Designing a minibinder for an acidic patch on a zeta toxin domain protein

Exposed carboxylates are awkward partners for a binder. Water already serves them well, so anything that covers them has to offer a charge or a hydrogen bond in return. The site chosen on this target, a zeta toxin domain-containing protein from Arcobacteraceae, posed that problem with an added twist: its acidic side chains were interspersed with small hydrophobic and aromatic ones, spread over helices and loops. The binder was a 66-residue miniprotein that faced the site with two helices.

Target sequence: MNLEIPRLRMFAGPNGSGKSTIKDVINQELLGIYINPDEIEKEIKYYGFIDFYNYGFESDKKEVLDFFHNSTLLKSVDLLEEASYLKYNDNKLIFSDVSVNSYFASVCADFVRKKLLEARKSFTFETVMSSYDKIELLKLAKKLGYRNYLYYIATSDPIINISRVKNRVSLNGHNVPENKIISRYYRSLDYLKDAVKLSDRSYVFDNSSCEKTWICEITDGTKVDMKVDIAPKWVHEYLLDKK

Starting binder: SIEEELYEIIEELRKIIKYLRKELKEAKGNPEERRIILEAIGAVRNSIFEVRDALEDVIEYEKRRR

In silico complex, binder last:
Amino acid sequence: MNLEIPRLRMFAGPNGSGKSTIKDVINQELLGIYINPDEIEKEIKYYGFIDFYNYGFESDKKEVLDFFHNSTLLKSVDLLEEASYLKYNDNKLIFSDVSVNSYFASVCADFVRKKLLEARKSFTFETVMSSYDKIELLKLAKKLGYRNYLYYIATSDPIINISRVKNRVSLNGHNVPENKIISRYYRSLDYLKDAVKLSDRSYVFDNSSCEKTWICEITDGTKVDMKVDIAPKWVHEYLLDKK
Amino acid sequence: SIEEELYEIIEELRKIIKYLRKELKEAKGNPEERRIILEAIGAVRNSIFEVRDALEDVIEYEKRRR
């Protein structure tokens, strides 16, 4: 058994809330293997493949291709036929016959996280946390003996998120439709308390203004240390006063 | 109906992807042509996603009206 306790760091929050700025509050050495689906998509577009040696693990053709061919996400968006053109060689998943998109990048990130959990390796990843599978991930990590760290960042109004995503697209960033920004904003907030309960430490930030504000720290899912006198309404509604 | 027209558009877009994959297979040995065809497949796939999103909105609107 590995004598060191592995750590899972989850940077979470709605699209356009500023998840990438969370790195500013963490020692870079603690990030370890860093998993970002947007960067995975860019990597595959540039190279034509993703090299799993760069993520610290080995796999084989059957394991990787079965994971993609059985993906419920790819099935739900009618991409299983496209996935049948994926190739695997030399620990690389090869997209020479496949046009990569955010759905494929998301499944790549899922696979990388799965392999790192099996190896009990520490890692950090970014997520909107708008689906229950991220709560299941925290449960699994806790069962495997991980210390779970949640860094959650949101805004007071999804209109702020829409504006920031729009500006990101004009700078060649990833686009997200407005209705999905709004629905994901509320779904992410709905999961916040569950994620906090499954985390050994949670750090909550508001990024409604030009500067990120540290609102509170929560230990063992229950012990709240407020960093501000007055918390934003969303922190009360979705975390502090939520049943 | 709007729903029927949107379904028909998705099916036509799927036919275009099938055609483009045939062209991709025939472009074996020509990396630039293959890249352009893959970009076209991606663009058509994104159009399908956008039409599916619109279709979902129409269906939800019609449910509220019944």

Every structure and binding outcome described here came from computational prediction, and none was measured.

In the starting model, the binder's first helix supplied Arg14, Arg21 and Leu24, and its second supplied Arg34, Leu38, Arg45, Phe49 and Arg52. Between them they reached the target's acidic Asp78, Glu82 and Asp97, along with neighbors such as Val77, Leu79, Tyr85, Val98 and Tyr103. A script chose the mutations, all of them in the binder. Each trial was built on the best design so far and compared with it.

Trial 1. L38Y+D53E ranked far lower than the starting design. Leu38, on the binder's second helix, had rested against Asp97 and Val98 in a target loop, while the binder's Asp53 only grazed the target's Pro177 and Lys180. The variant had no reliable predicted binding mode, so there were no new contacts to inspect. Tyrosine may have fitted the loop poorly, but the effects of the two mutations could not be separated.

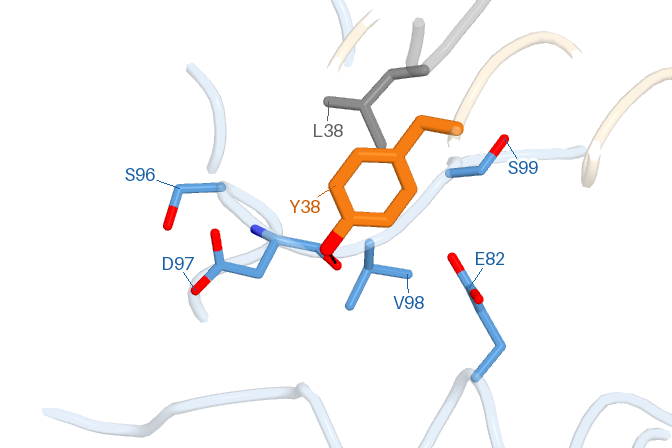
L38Y beside target residues Glu82 and Ser96 to Ser99, with the old side chain in gray, the new one in orange and the target's residues in blue. Dashes in these pictures mark polar contacts in a single prediction; the description keeps to bonds found in a majority of the models.

Trial 2. R34A+R45I ranked lower, and the starting design stayed. The binder's Arg34 had formed a salt bridge with the target's Asp97, which alanine could not reach. Arg45 had held the target's Asp78 by both side chain and backbone, whereas isoleucine only leaned on target residues Leu79 and Glu82. Removing two positive charges without offering the acids any polar substitute plausibly explained the decline, though neither mutation was tested alone.

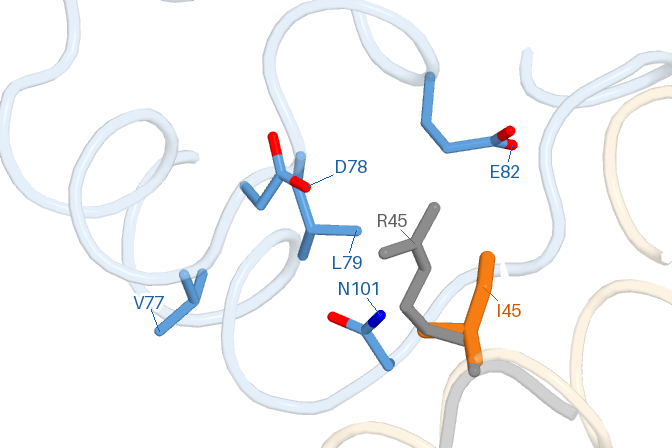
R45I with the target's Val77, Asp78, Leu79, Glu82 and Asn101.

Trial 3. With R52I, the design ranked higher and became the best so far. Arg52, on the binder's second helix, had donated hydrogen bonds to the backbone of the target's Ser76 and Val77. Isoleucine gave these up and packed against Val77. Nearby, the binder's Phe49 also reached Val77, and its Arg45 added a salt bridge to the target's Glu82. A small hydrophobic cluster apparently suited this valine better than a long, flexible, charged side chain did.

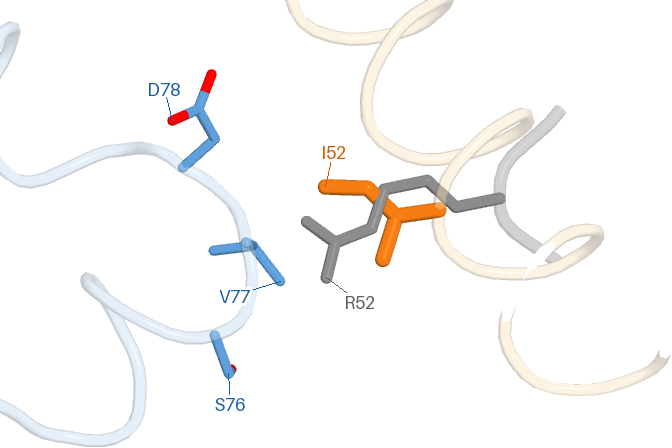
R52I next to Ser76, Val77 and Asp78 of the target.

Trial 4. I48K ranked far lower than the R52I design. Ile48, on the binder's second helix, had hardly met the target's Asp78, and lysine made a salt bridge to it. However, the binder's Arg45, one helical turn away, lost both its salt bridge and its backbone hydrogen bond to that aspartate, and Ile52 came off the target's Val77. The two positive side chains seemed to compete for one carboxylate, so the new contact came at the expense of existing ones.

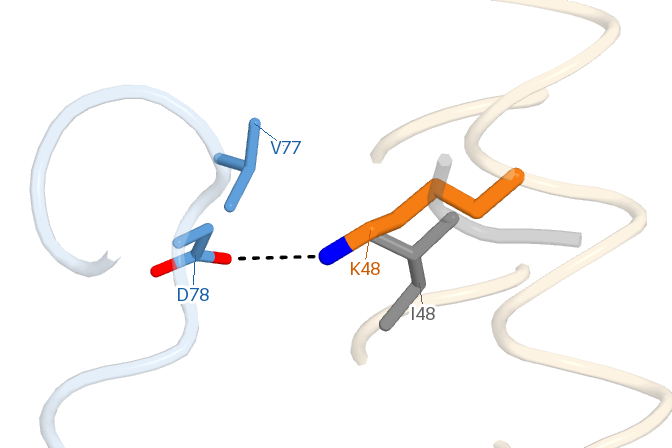
I48K alongside the target's Val77 and Asp78.

Trial 5. R21K, a conservative swap on the binder's first helix, ranked lower. Like arginine, lysine formed a salt bridge with the target's Glu82, lay against Tyr85 and hydrogen-bonded to the backbone of Asp97. Contacts along that target loop shifted somewhat, with the binder's Leu38 trading Asp97 for Ser99, but they did not clearly explain the result. Arginine's flat guanidinium group may bridge several partners with better geometry than lysine's amine.

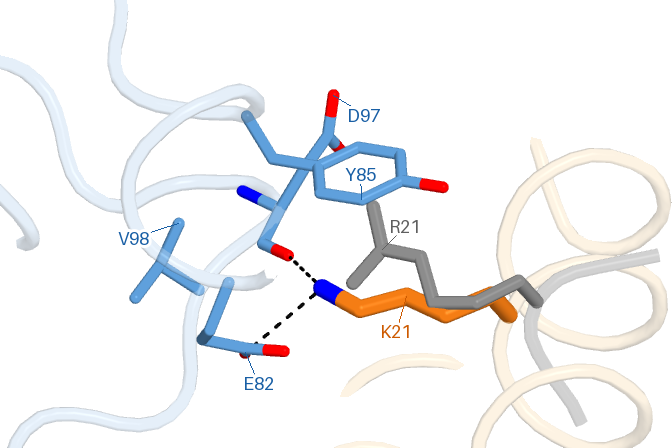
R21K among target residues Glu82, Tyr85, Asp97 and Val98.

Trial 6. I48R also ranked far lower than the best design so far. Where isoleucine had only brushed the target's Asp78, arginine formed a salt bridge with it. Once again the binder's Arg45 let go of Asp78, and its Ile52 lost the target's Val77. Seeing the same rearrangement with both lysine and arginine strengthened the inference that a positive charge here interfered with the one at position 45.

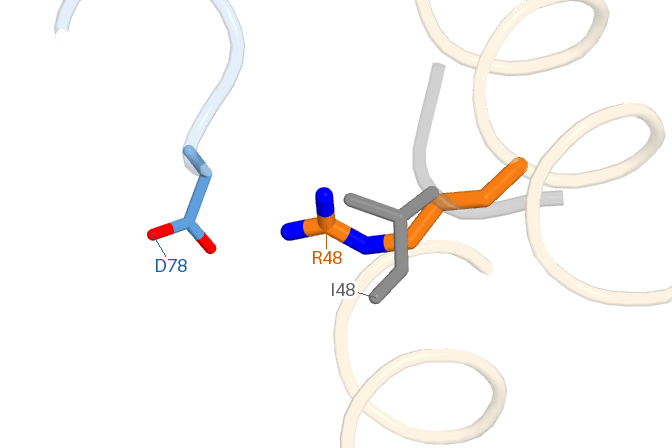
I48R and the target's Asp78.

Trial 7. L38F+D53P ranked far lower, leaving R52I as the only mutation carried forward. In the best design so far, the binder's Leu38 packed against the target's Asp97 and Val98 and made a backbone hydrogen bond to Ser99, while Asp53 formed a salt bridge with the target's Lys180. The variant could not be placed on the target with confidence. Proline lacks the amide hydrogen that a helix relies on and could have been responsible by itself, so this said little about phenylalanine.

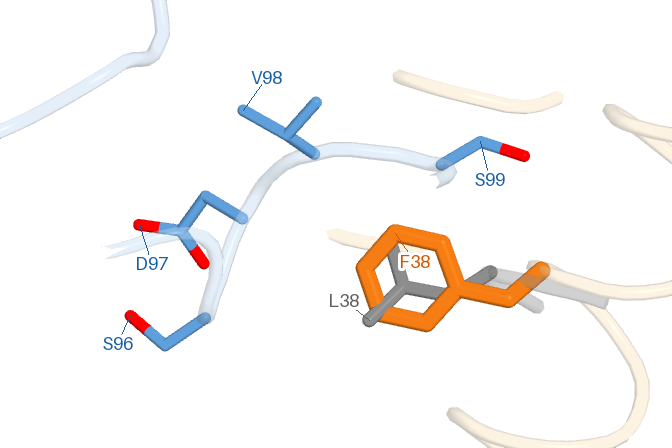
L38F against the target loop from Ser96 to Ser99.

Trial 8. The single mutation R21A ranked far lower. Alanine kept none of the binder arginine's contacts with the target's Glu82, Tyr85 and Asp97. The losses extended to the binder's second helix, where Phe49 left the target's Val77 and Leu79. Together with the milder decline for lysine, this suggested that Arg21 anchored the binder, tying a target helix to a target loop and helping to position the rest of the interface.

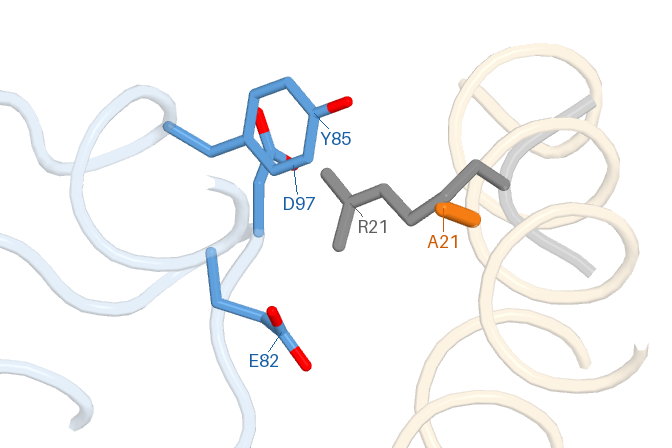
R21A with Glu82, Tyr85 and Asp97 of the target.

Trial 9. R21P+I48W ranked far lower as well. It removed the binder arginine that had spanned the target's Glu82, Tyr85 and Asp97, put proline inside the first helix, and replaced an isoleucine at the edge of the target's Asp78 with a bulky indole. No dependable complex emerged. Since losing Arg21 alone had already been costly, the trial gave no separate verdict on tryptophan.

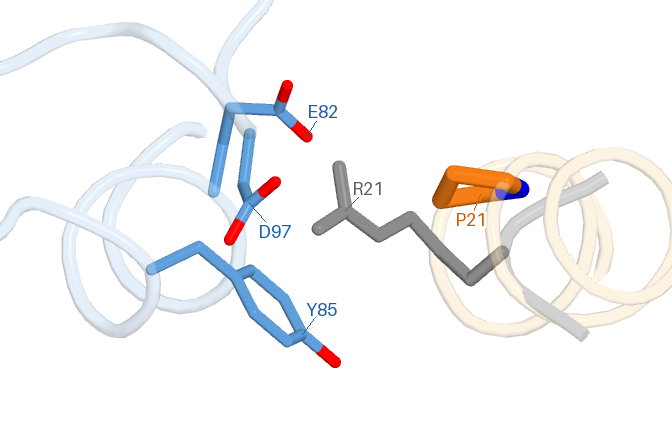
R21P, laid onto the earlier design's pose, near the target's Glu82, Tyr85 and Asp97.

Trial 10. L24Y+R45Q ranked higher, and both mutations joined R52I in the best design so far. Leu24, on the binder's first helix, had been in only marginal contact with the target's Asp97. Tyrosine both packed against that aspartate and hydrogen-bonded to it, while the binder's Arg34 lost its salt bridge there. At position 45, glutamine gave up arginine's hold on the target's Asp78, stayed against Leu79 and replaced the salt bridge to Glu82 with a hydrogen bond. Neutral hydrogen-bond donors apparently could serve these acids, although the gain could not be assigned to either mutation.

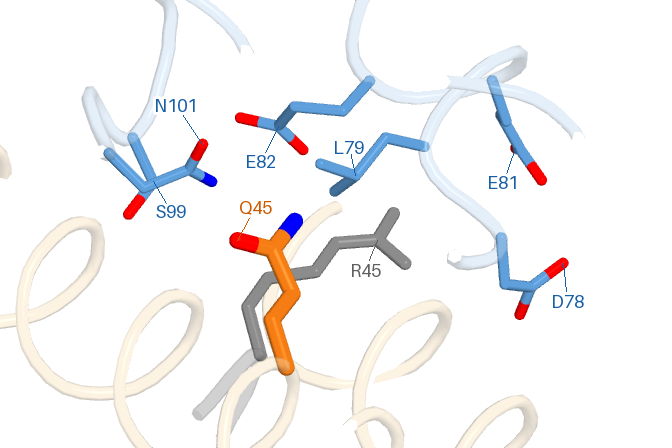
R45Q surrounded by target residues Asp78, Leu79, Glu81, Glu82, Ser99 and Asn101.

Trial 11. R14F+R21F ranked far lower than this new design. On the binder's first helix, Arg14 had paired with the target's Asp78 and Arg21 with Glu82. Phenylalanine offered neither charge nor hydrogen bonds, and the prediction did not settle on a trustworthy arrangement. A ring might in principle have packed against the target's Tyr85, but it could not have taken over the polar roles of Arg21.

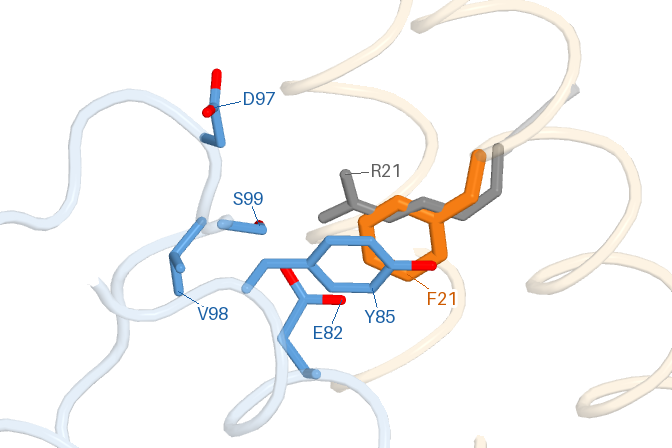
R21F, laid onto the earlier design's pose, with the target's Glu82, Tyr85, Asp97, Val98 and Ser99.

Trial 12. For R14N+I41R, the ranking was again far lower. Asparagine removed the binder charge that had paired with the target's Asp78. On the second helix, arginine replaced an isoleucine that had lain against the target's Ser99. With no convincing model of the complex, the cause stayed open: it could have been the lost salt bridge, crowding at the loop, or both.

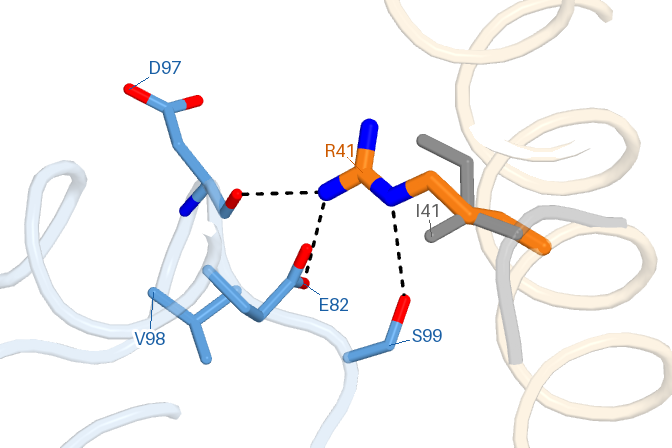
I41R near Glu82, Asp97, Val98 and Ser99 of the target.

Trial 13. I10F+I48K ranked higher, and both mutations were kept. Ile10, on the binder's first helix, had made no consistent contact, but phenylalanine packed against the target's Asp78, as Arg14 now also did. Lys48 went well beyond isoleucine's light touch, packing against Asp78, forming a salt bridge with it and hydrogen-bonding to the backbone of the target's Val77 and Asp78. The binder's Phe49 also reached the target's Asn101, although backbone hydrogen bonds to Ser99 were lost. Unlike in trial 4, position 45 now held glutamine, so the lysine presumably had no rival arginine a turn away. Phe10 arrived at the same time and Tyr24 was also present, so this explanation remained an inference.

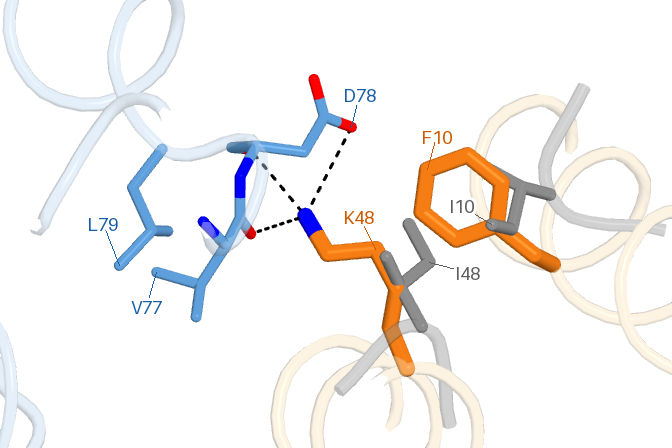
I48K and I10F around the target's Val77, Asp78 and Leu79.

Trial 14. L38A+K48P ranked far lower than the best design so far. It shortened the binder leucine that had covered the target's Asp97 and Val98, and replaced the lysine that had engaged Val77 and Asp78 with a proline in mid-helix. The variant's position on the target was too uncertain to interpret. Lost packing, lost charge and a distorted helix were all plausible causes.

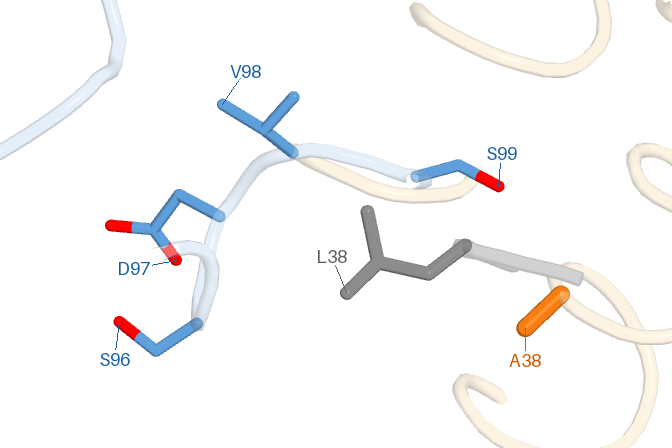
L38A facing target residues Ser96 to Ser99.

Trial 15. K18Y+L38W ranked far lower too. The binder's Lys18 had only skimmed the target's Glu81, and tyrosine found no lasting partner. Trp38 kept leucine's contacts with the target's Asp97 and Val98 and added Ser99, but the binder's Tyr24 lost both its hydrogen bond and its packing at Asp97. The larger ring may have crowded the tyrosine away from the loop, though the loss of positive charge at position 18 could also have mattered.

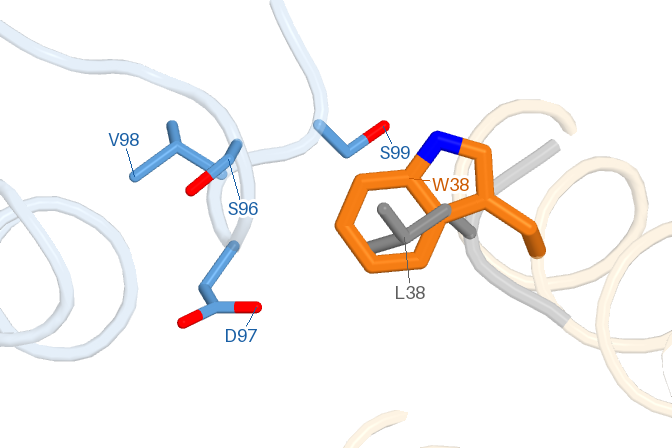
L38W beside the target's Ser96, Asp97, Val98 and Ser99.

Trial 16. D53W ranked about level with the best design so far and was not adopted. Asp53, on the binder's second helix, had formed a salt bridge with the target's Lys180. Tryptophan instead packed against the target's Pro177 and Lys180 and hydrogen-bonded to Tyr103. Binder contacts with the target's Ser99 returned, while Lys48 lost its hydrogen bond to the backbone of the target's Val77. The gains and losses appeared to cancel.

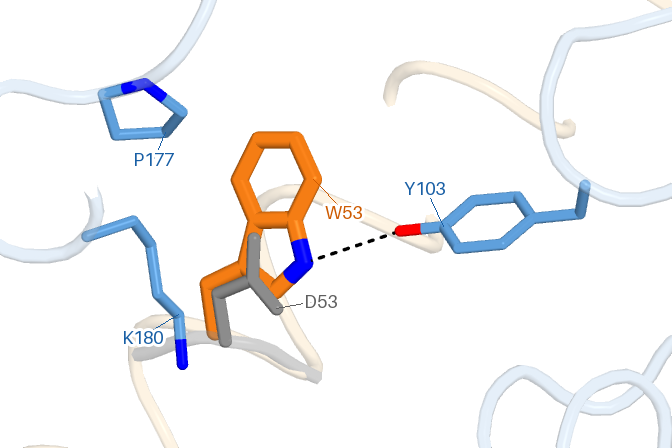
D53W with Tyr103, Pro177 and Lys180 of the target.

The best design overall was the one from trial 13, which carried I10F+L24Y+R45Q+I48K+R52I. It ranked far higher than the starting design, and its interface was predicted with confidence.

Final binder: SIEEELYEIFEELRKIIKYLRKEYKEAKGNPEERRIILEAIGAVQNSKFEVIDALEDVIEYEKRRR

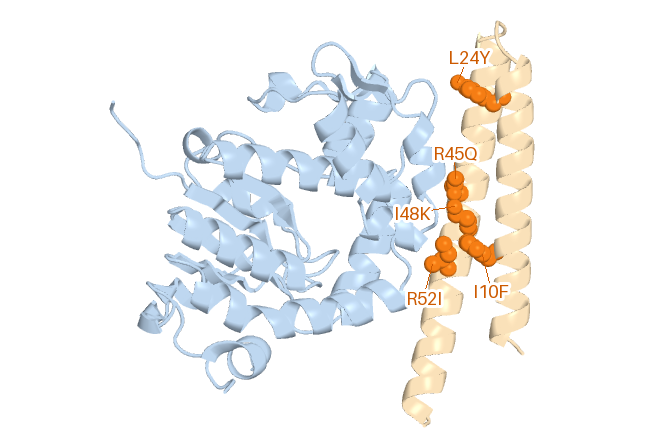
The whole final complex, with the target in pale blue, the binder in pale orange and the side chains that differ from the start as orange spheres.

For this target, the predictions favored a binder that gave each acid suitably placed partners. The clearest case was arginine at binder position 21, bridging the target's Glu82, Tyr85 and Asp97 backbone, where even lysine fell short. The target's Asp78 was best served by the binder's Arg14 and Lys48, with Phe10 packed alongside and neutral glutamine at position 45. The target's Asp97 and Val98 suited a hydrogen-bonding tyrosine at binder position 24 and leucine at 38. Every replacement of Leu38 ranked far lower, although each came with a second mutation.

Around the target's Val77 and Leu79, the models favored hydrophobic packing, from isoleucine at binder position 52 and phenylalanine at 49. Position 53, facing the target's Lys180, accepted either aspartate or tryptophan, and the binder's Asp57 added a hydrogen bond to the target's Asn179. The predictions argued against replacing Arg21, against placing positive charges at both 45 and 48, and against stripping the acids of polar partners. With less certainty, they also disfavored bulky rings at position 38 and proline within either helix.